Q: The target is a gamma-glutamylcyclotransferase family protein from Gemmiger, possibly just one domain of it, and the binder is a 91-residue minibinder.

Target sequence: MMTTNLYLAYGSNLNLSQMHYRCPTAKVVGYTYLPDRKLVFRGSSMGSYLTLDEAPGAYPGVPCGVFEITERDLMFLDLYEGYPRFYRRGTVPVDHIWDVRTRQELSLPCGKMAMVYLMRSGHDLGQPAESYWQTCKQGYTDFGFDPQFLERARLDSQPQ

Starting design: SEEEIYREFLKRLLDLFITNLENQLGRAEIPAHSIEDLARRIEKNKESVSEEFREIARDVKEKAREMRRLIRDDPERAKEIAREILRELGF

Computed backbone of the complex, before any changes:
């Protein structure tokens, strides 16, 4: 038996080739923006990965791809994300979803919730490895997102 | 089958481990931990997994621990172990 849940991707899983490889039953629903957060790269000197920091008042927030995933897809995602050791799961409300191709807003029932991965605390700001950066950039192209969101994240993620 | 699914999960994690190590992305530890965790789950799955595959999983678990220890000290040996596991899984 397969069930489905909504999942918000804001990093390399926006890359549709990667996401289809990792999660063969996942379907693109659309995209949304996640307010009150900002996109940063965190990790270690060996490489940094995208996460969300709290940013009260940020609008429209972080662009996210919206996927409908199965329980099997969730198992794959957990393994790739290193859950629960590296990323944890969060749940956020999704008030608006737009179609990737038409850019028109989809009709939603009230109270839609989606799962999102959030990096655990204790990781410093840092720059992404080039291959990870390019994967994320292609994901932005795949969803038609303004690349300045990603560039801003890189500028904001200077090591201390 | 469930065993075929597990073989594919392990293959993808092993490929990621090798890729991360070869590109010096610095995060080969995450796939190494995930391989060990999945192997442990398989080893304990007496209901849906053959004893033969559980024995393979036990070996994979131990090799994943060794791979993780070697990431910094002997990455070429860590890659050799990862490829040995792939062969044991039929890849």
């Amino acid at each position: 038996m397969m069930t489905t849940n909504l999942y918000l991707a804001y990093g390399s899983n926006l890359n549709l080739s990667q996401m289809h490889y990792r999660c063969p039953t996942a379907k693109v629903v659309g995209y949304t923006y996640l307010p009150d957060r900002k996109l940063v790269f965190r990790g270690s000197s060996m490489g940094s990965y995208l996460t969300l920091d709290e940013a009260p008042g940020a609008y429209p927030g972080v662009p996210c791809g919206v996927f409908e995933i199965t329980e099997r897809d969730l198992m794959f995602l957990d393994l790739y994300e290193g859950y629960p050791r590296f990323y944890r799961r969060g749940t956020v409300p999704v008030d608006h979803i737009w179609d990737v191709r038409t850019r028109q807003e989809l009709s939603l029932p009230c109270g839609k919730m989606a799962m999102v991965y959030l990096m655990r605390s204790g990781h410093d700001l840092g720059q992404p490895a080039e291959s990870y950066w390019q994967t994320c950039k292609q994901g932005y192209t795949d969803f038609g997102f303004d690349p300045q969101f990603l560039e801003r994240a890189r500028l904001d993620s200077q090591p201390q | 089958s469930e065993e075929e699914i597990y073989r594919e999960f392990l293959k993808r994690l092993l490929d990621l481990f090798i890729t991360n190590l070869e590109n010096q992305l610095g995060r080969a530890e995450i796939p190494a931990h995930s391989i060990e965790d999945l192997a442990r789950r398989i080893e304990k799955n007496k209901e849906s997994v053959s004893e033969e595959f559980r024995e393979i999983a036990r070996d994979v678990k131990e090799k994943a621990r060794e791979m993780r220890r070697l990431i910094r000290d002997d990455p070429e040996r860590a890659k050799e172990i990862a490829r040995e596991i792939l062969r044991e899984l039929g890849f």

How does this design sit on the target?

A: Two helices form the contact. On the binder's first helix, F9 lies against target M75, F76 and L79, while L13 meets target L79 and L16 meets target Y80. Binder R12 rests on target F76 and hydrogen bonds to the backbone of target Y21. On the second helix, R27, I30 and H33 touch target Y49, F86 and R85 respectively. Binder S34 and L38 both contact target L79, with S34 also hydrogen bonding to its backbone. All structures and outcomes here are computed predictions of the interface, not measurements.

Q: What happens in the mutant with L25P and I30H?

A: Predicted binding is weaker, so the starting design stays. Binder L25 only grazed target M46, and I30 lay against target F86. The mutant has no reliable pose, so its contacts can't be read. Proline may disturb the second helix, and histidine brings polarity to a hydrophobic contact, but their effects can't be separated.

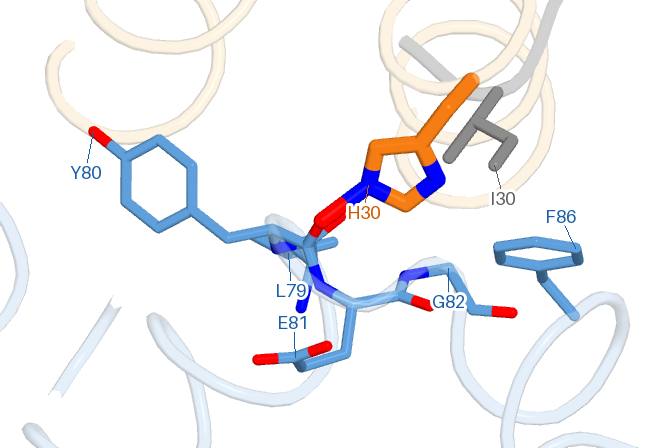
Binder substitution I30H near target L79, Y80 and F86, with the old side chain gray, the new one orange and target residues blue. The close-ups each come from a single predicted structure, whose polar contacts are dashed; the description keeps to bonds found in a majority of the models.

Q: How about L16M with I18L?

A: The modelled interface improves, and both substitutions are carried forward. Binder M16 lies against target Y80, as leucine did, and position 18 makes no lasting target contact with either residue. Binder R41 also comes to rest on target M75. Flexible methionine may fit the aromatic ring well, though these contacts say little about which substitution helps.

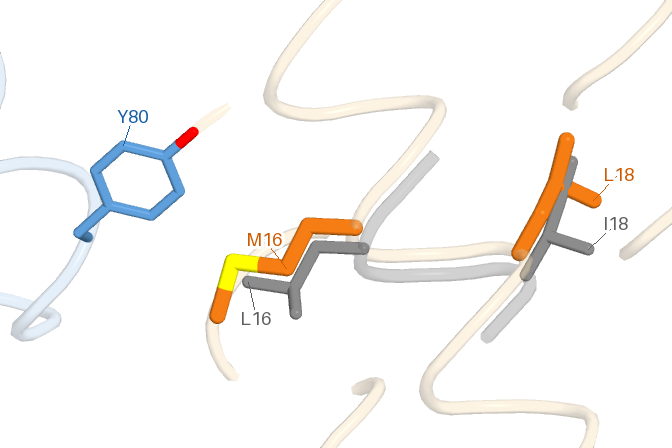
Binder substitutions L16M and I18L, shown with target Y80.

Q: And I30V together with P31M?

A: Predicted affinity rises sharply, making this the best design so far. Binder V30 keeps the contact with target F86, and M31 reaches target Y80, where proline had no consistent contact. Binder L13 adds target F76, M16 adds target Y21, and R12 moves its backbone hydrogen bond from target Y21 to R22. Methionine plausibly supplies hydrophobic surface and a more regular helix, although the credit belongs to the pair.

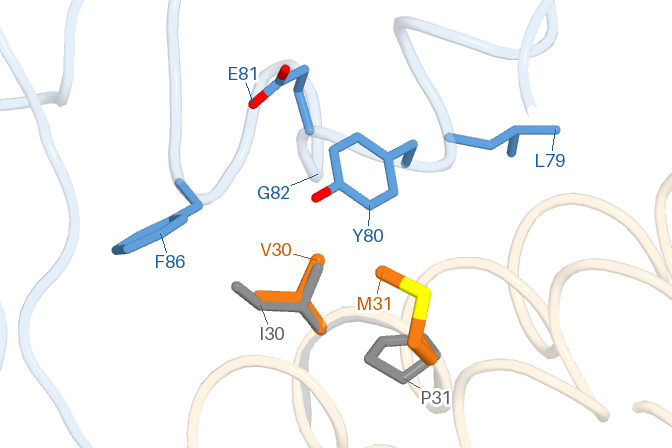
Binder substitutions I30V and P31M beside target L79, Y80 and F86.

Q: What do F9E and H33R do to that design?

A: They are strongly disfavored by the calculation. Binder F9 spanned target R72, M75 and F76, whereas glutamate touches only F76. Binder H33 lay against target R85 and hydrogen bonded to it, while arginine puts a second positive charge beside it. Lost packing and charge repulsion probably both contribute.

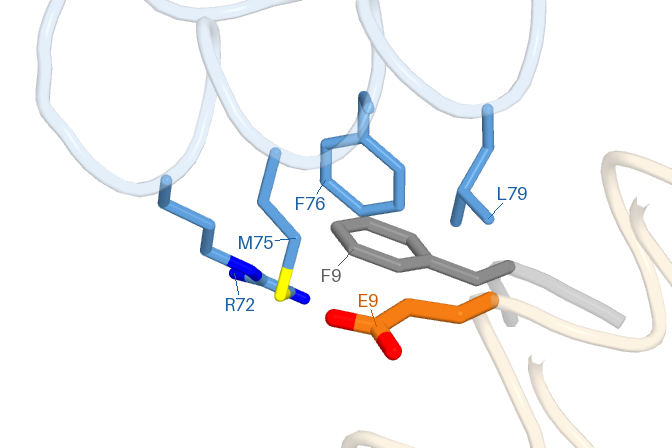
Binder substitution F9E among target R72, M75, F76 and L79.

Q: How does R27V with V30E compare with the best design so far?

A: It comes out far behind in the prediction. Binder V27 retains the packing and backbone hydrogen bond with target Y49, but loses arginine's contacts with target Y80. Binder E30 still touches target F86 and forms a salt bridge with target R85, while binder H33 loses its hydrogen bond to that arginine. The new charge pair apparently can't offset the losses, which include binder M16's contacts with target Y21 and F76.

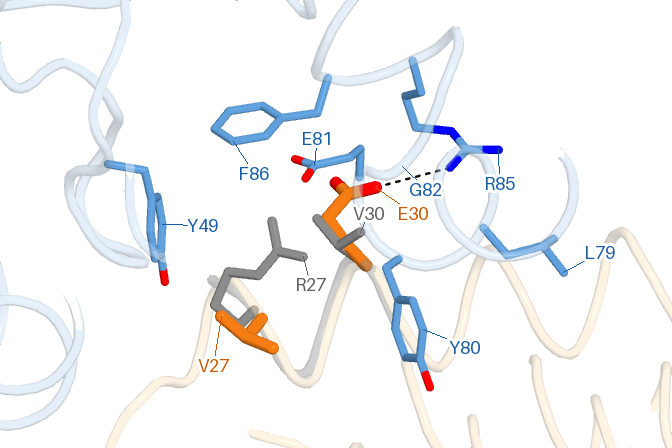
Binder substitutions R27V and V30E with target Y49, Y80, R85 and F86.

Q: What about F9L and R12A?

A: The modelled interface deteriorates greatly. Binder L9 touches target F76 and L79 but misses R72 and M75. Binder R12 lay along target Y21, P24 and F76 and hydrogen bonded to the R22 backbone, whereas alanine merely brushes target Y21 and Y80. Binder L13 and M16 also leave target F76. The two smaller side chains seem to leave this patch poorly covered.

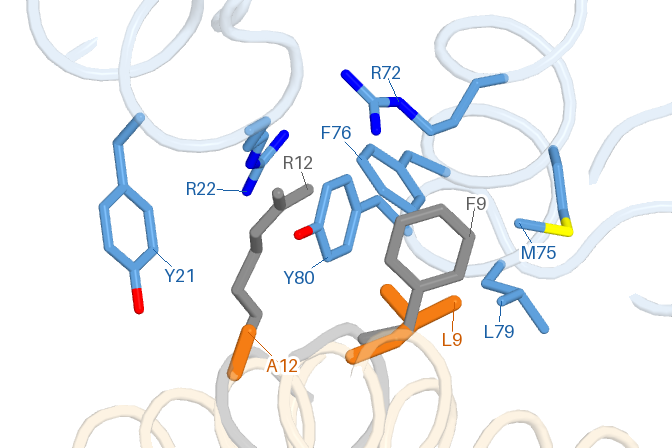
Binder substitutions F9L and R12A near target Y21, R22, M75 and F76.

Q: How does L13M with R27K fare?

A: Predicted binding is about the same, and the pair is not adopted. Binder M13 touches target F76 and L79 just as leucine does. Binder K27 keeps both interactions with target Y49 but loses those with target Y80, while binder D15 gains a hydrogen bond to target Y21. Both substitutions preserve the character of the side chain, which may be why they are tolerated.

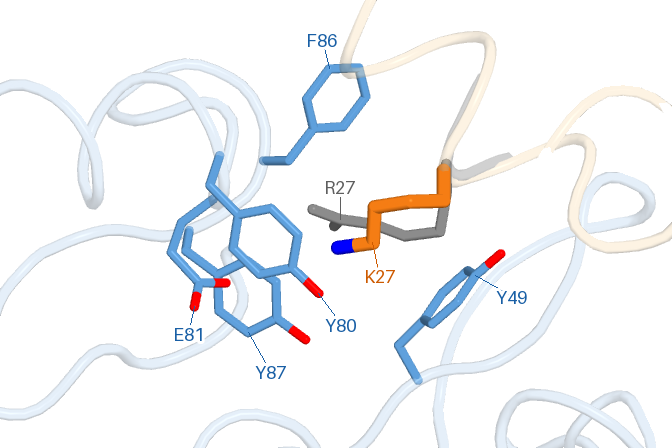
Binder substitution R27K beside target Y49 and Y80.

Q: And L13F with M31K?

A: Predicted affinity falls steeply. Binder F13 contacts target L79 and Y80 instead of F76 and L79, and K31 only skims target Y80, where methionine packed. The pose shifts, with binder F9 leaving target R72 and M75. A rigid ring may fit badly at position 13, and charged lysine may be a poor replacement for methionine.

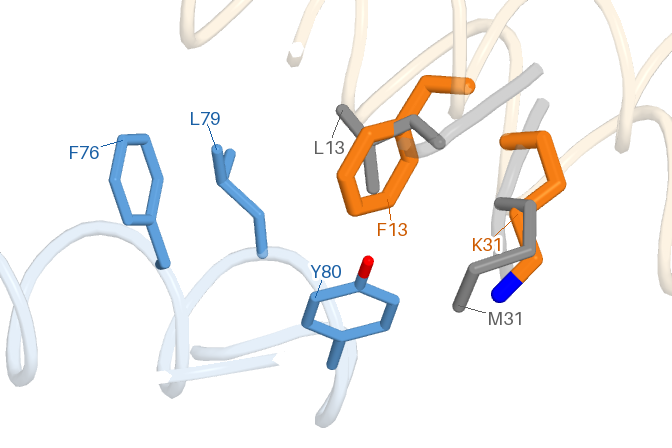
Binder substitutions L13F and M31K with target F76, L79 and Y80.

Q: What follows from M16E and G26D?

A: Predicted binding is much weaker. Binder M16 nestled among target Y21, R22, F76 and Y80. Glutamate forms a salt bridge with R22 but keeps only the Y80 packing. Binder G26 made a backbone-to-backbone hydrogen bond with target M46, while aspartate bonds to target S44 instead. The new polar interactions appear to be worth less than the aromatic packing and backbone bond they replace.

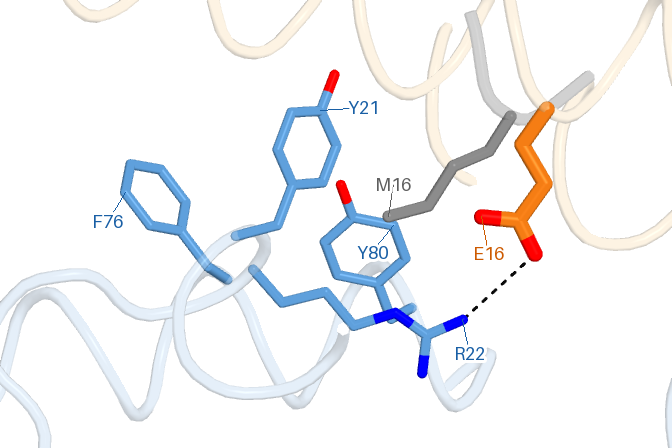
Binder substitution M16E among target Y21, R22, F76 and Y80.

Q: Where does F9Q with R27M land?

A: Behind the best design so far in the prediction. Binder Q9 touches target M75 and L79, giving up R72 and F76. Binder M27 holds on to target Y49 and trades target Y80 for F86. Binder E8 gains a salt bridge with target R72, but L13 loses target F76. Glutamine probably covers this surface less well than phenylalanine, though its effect isn't isolated.

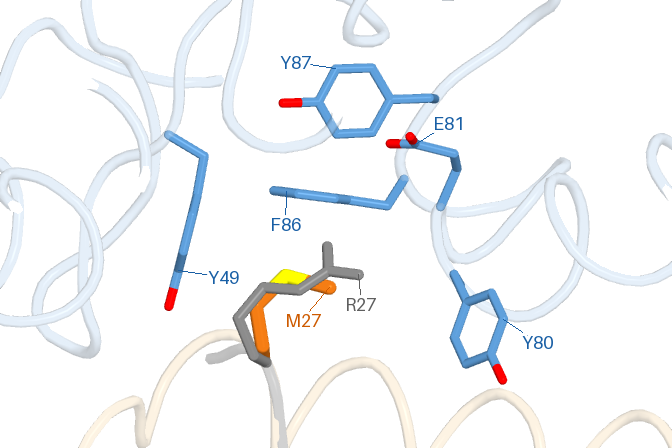
Binder substitution R27M near target Y49, Y80 and F86.

Q: What about Q24G and R72V, in the binder's loop and third helix?

A: The calculation disfavors them. Binder Q24 hydrogen bonded to target S131 and lay against Y132, while glycine just grazes target M46. The binder's R72 rested on target M46, but valine makes no regular contact, and binder L25 loses M46 too. These outlying contacts may help hold the binder in place.

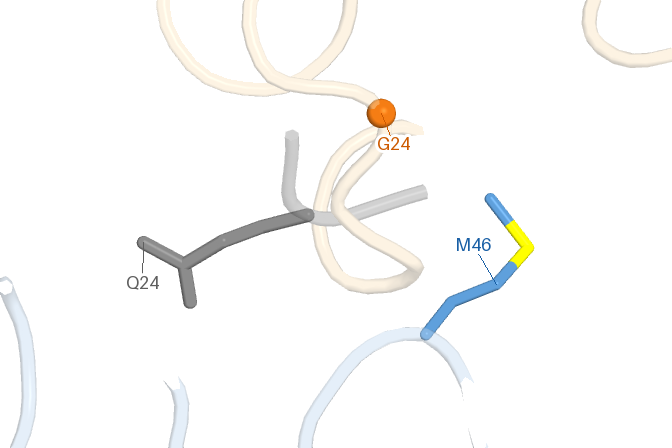
Binder substitution Q24G near target M46, with the old binder laid onto the new pose.

Q: And L25E with M31V?

A: Predicted affinity falls. Binder L25 lay against target M46, whereas glutamate touches target A129 and hydrogen bonds to S131, a bond that binder Q24 loses. Binder V31 lacks methionine's contact with target Y80, presumably because it is too short. Binder R27 gains a salt bridge with target E81, but two hydrophobic contacts are gone from the substituted positions.

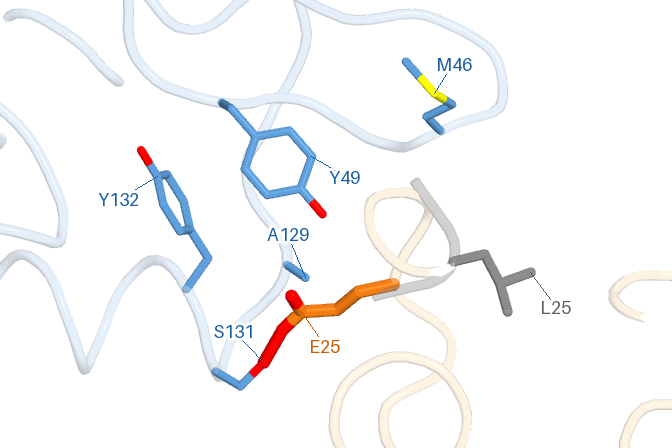
Binder substitution L25E with target M46, A129, S131 and Y132.

Q: What is the result for V30Q and S34I?

A: This mutant is heavily disfavored by the calculation, and no dependable pose emerges. Binder V30 lay against target F86, and S34 sat close enough to target L79 to hydrogen bond with its backbone. Isoleucine lacks serine's hydroxyl and needs more room, while glutamine is longer and more polar than valine. Either might upset the fit.

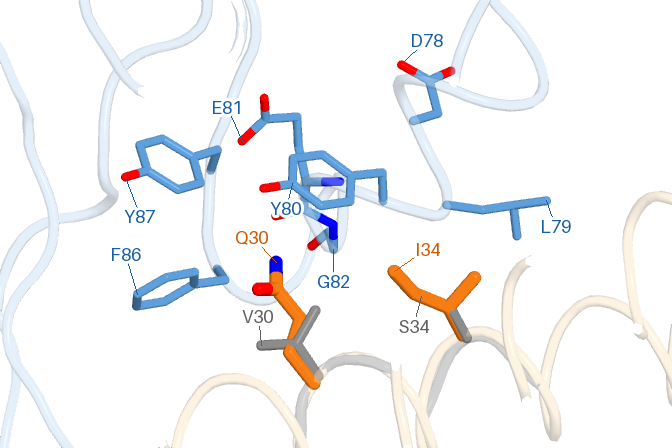
Binder substitutions V30Q and S34I near target L79 and F86, with the mutant laid onto the earlier design's pose.

Q: How do S34F and the binder's R72S turn out?

A: Predicted binding is far weaker, again without a trustworthy pose. The substitutions remove the serine that bonded to target L79 and the arginine that rested on target M46. Both mutants with a bulky residue at binder position 34 lose a clear pose, which suggests tight space there, although each carries a second substitution.

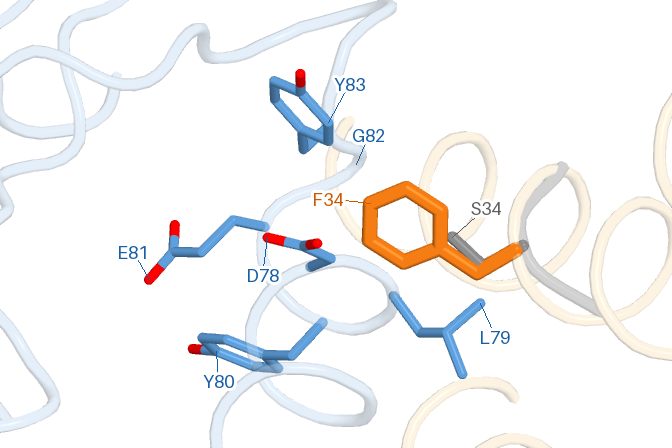
Binder substitution S34F near target D78, L79 and Y80, with the mutant laid onto the earlier design's pose.

Q: What about L13Y with R27W?

A: The modelled interface deteriorates sharply. Binder W27 keeps target Y49 and spreads across E81, F86 and Y87, though it loses Y80. Binder Y13 hardly reaches target L79 and leaves F76, while M16 loses target Y21 and F76. As with phenylalanine, a ring at position 13 may unsettle the first helix, and tryptophan's wider contact doesn't rescue the pair.

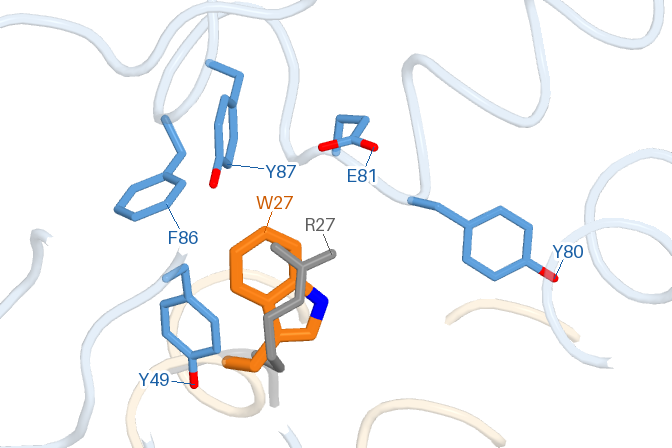
Binder substitution R27W among target Y49, E81, F86 and Y87.

Q: And R41A with I71E?

A: The pair comes out far behind in the prediction. Binder A41 loses arginine's contact with target M75, and position 71 only brushes target M46 with either residue. Farther away, binder Q24 loses target S131 and Y132, and M16 loses target Y21. The local changes don't readily explain so large a drop.

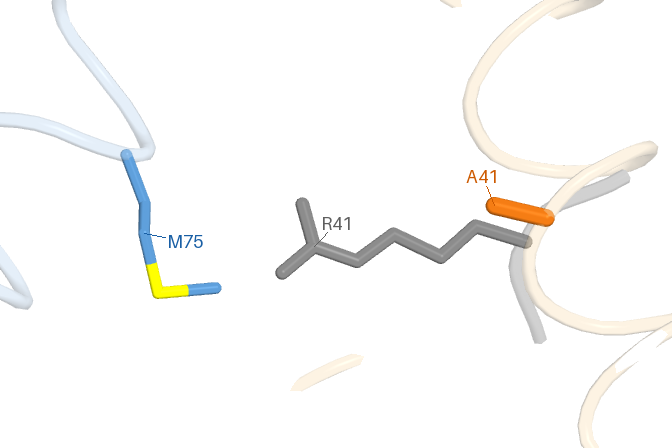
Binder substitution R41A beside target M75.

Q: Which design is best overall?

A: The one carrying L16M, I18L, I30V and P31M. Its predicted binding is much stronger than the starting design's, and its interface is modelled with confidence.

Final design: SEEEIYREFLKRLLDMFLTNLENQLGRAEVMAHSIEDLARRIEKNKESVSEEFREIARDVKEKAREMRRLIRDDPERAKEIAREILRELGF

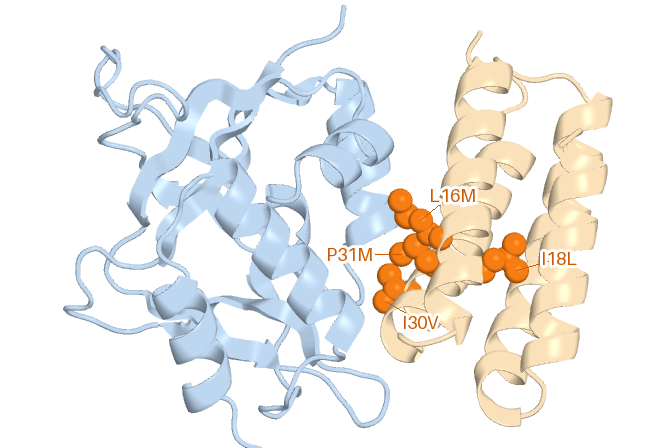
The final complex, with the target pale blue, the binder pale orange and side chains that differ from the start as orange spheres.

Q: What does this target want from a binder?

A: The predictions favor hydrophobic coverage of target M75, F76, L79 and Y80. On the binder, that means phenylalanine at 9, leucine or methionine at 13, and methionine at 16 and 31, supported by L38 and the long arginines at 12 and 41. Valine at 30 suits target F86, and arginine or lysine at 27 suits target Y49.

Around that core, the favored design keeps a small serine at 34 and glycine at 26 for hydrogen bonds to the target backbone. Binder H33 and a salt bridge from D37 engage target R85, binder N23 and Q24 bond to target S131, and binder L25, E29 and R72 cover target M46.

Because substitutions come in pairs, individual preferences remain inferences. With that caveat, the predictions argue against rings at binder position 13, bulk at 34, polar residues at 30 and a positive charge at 33. They also disfavor giving up hydrophobic packing at 9, 16 or 31, even when a salt bridge is gained.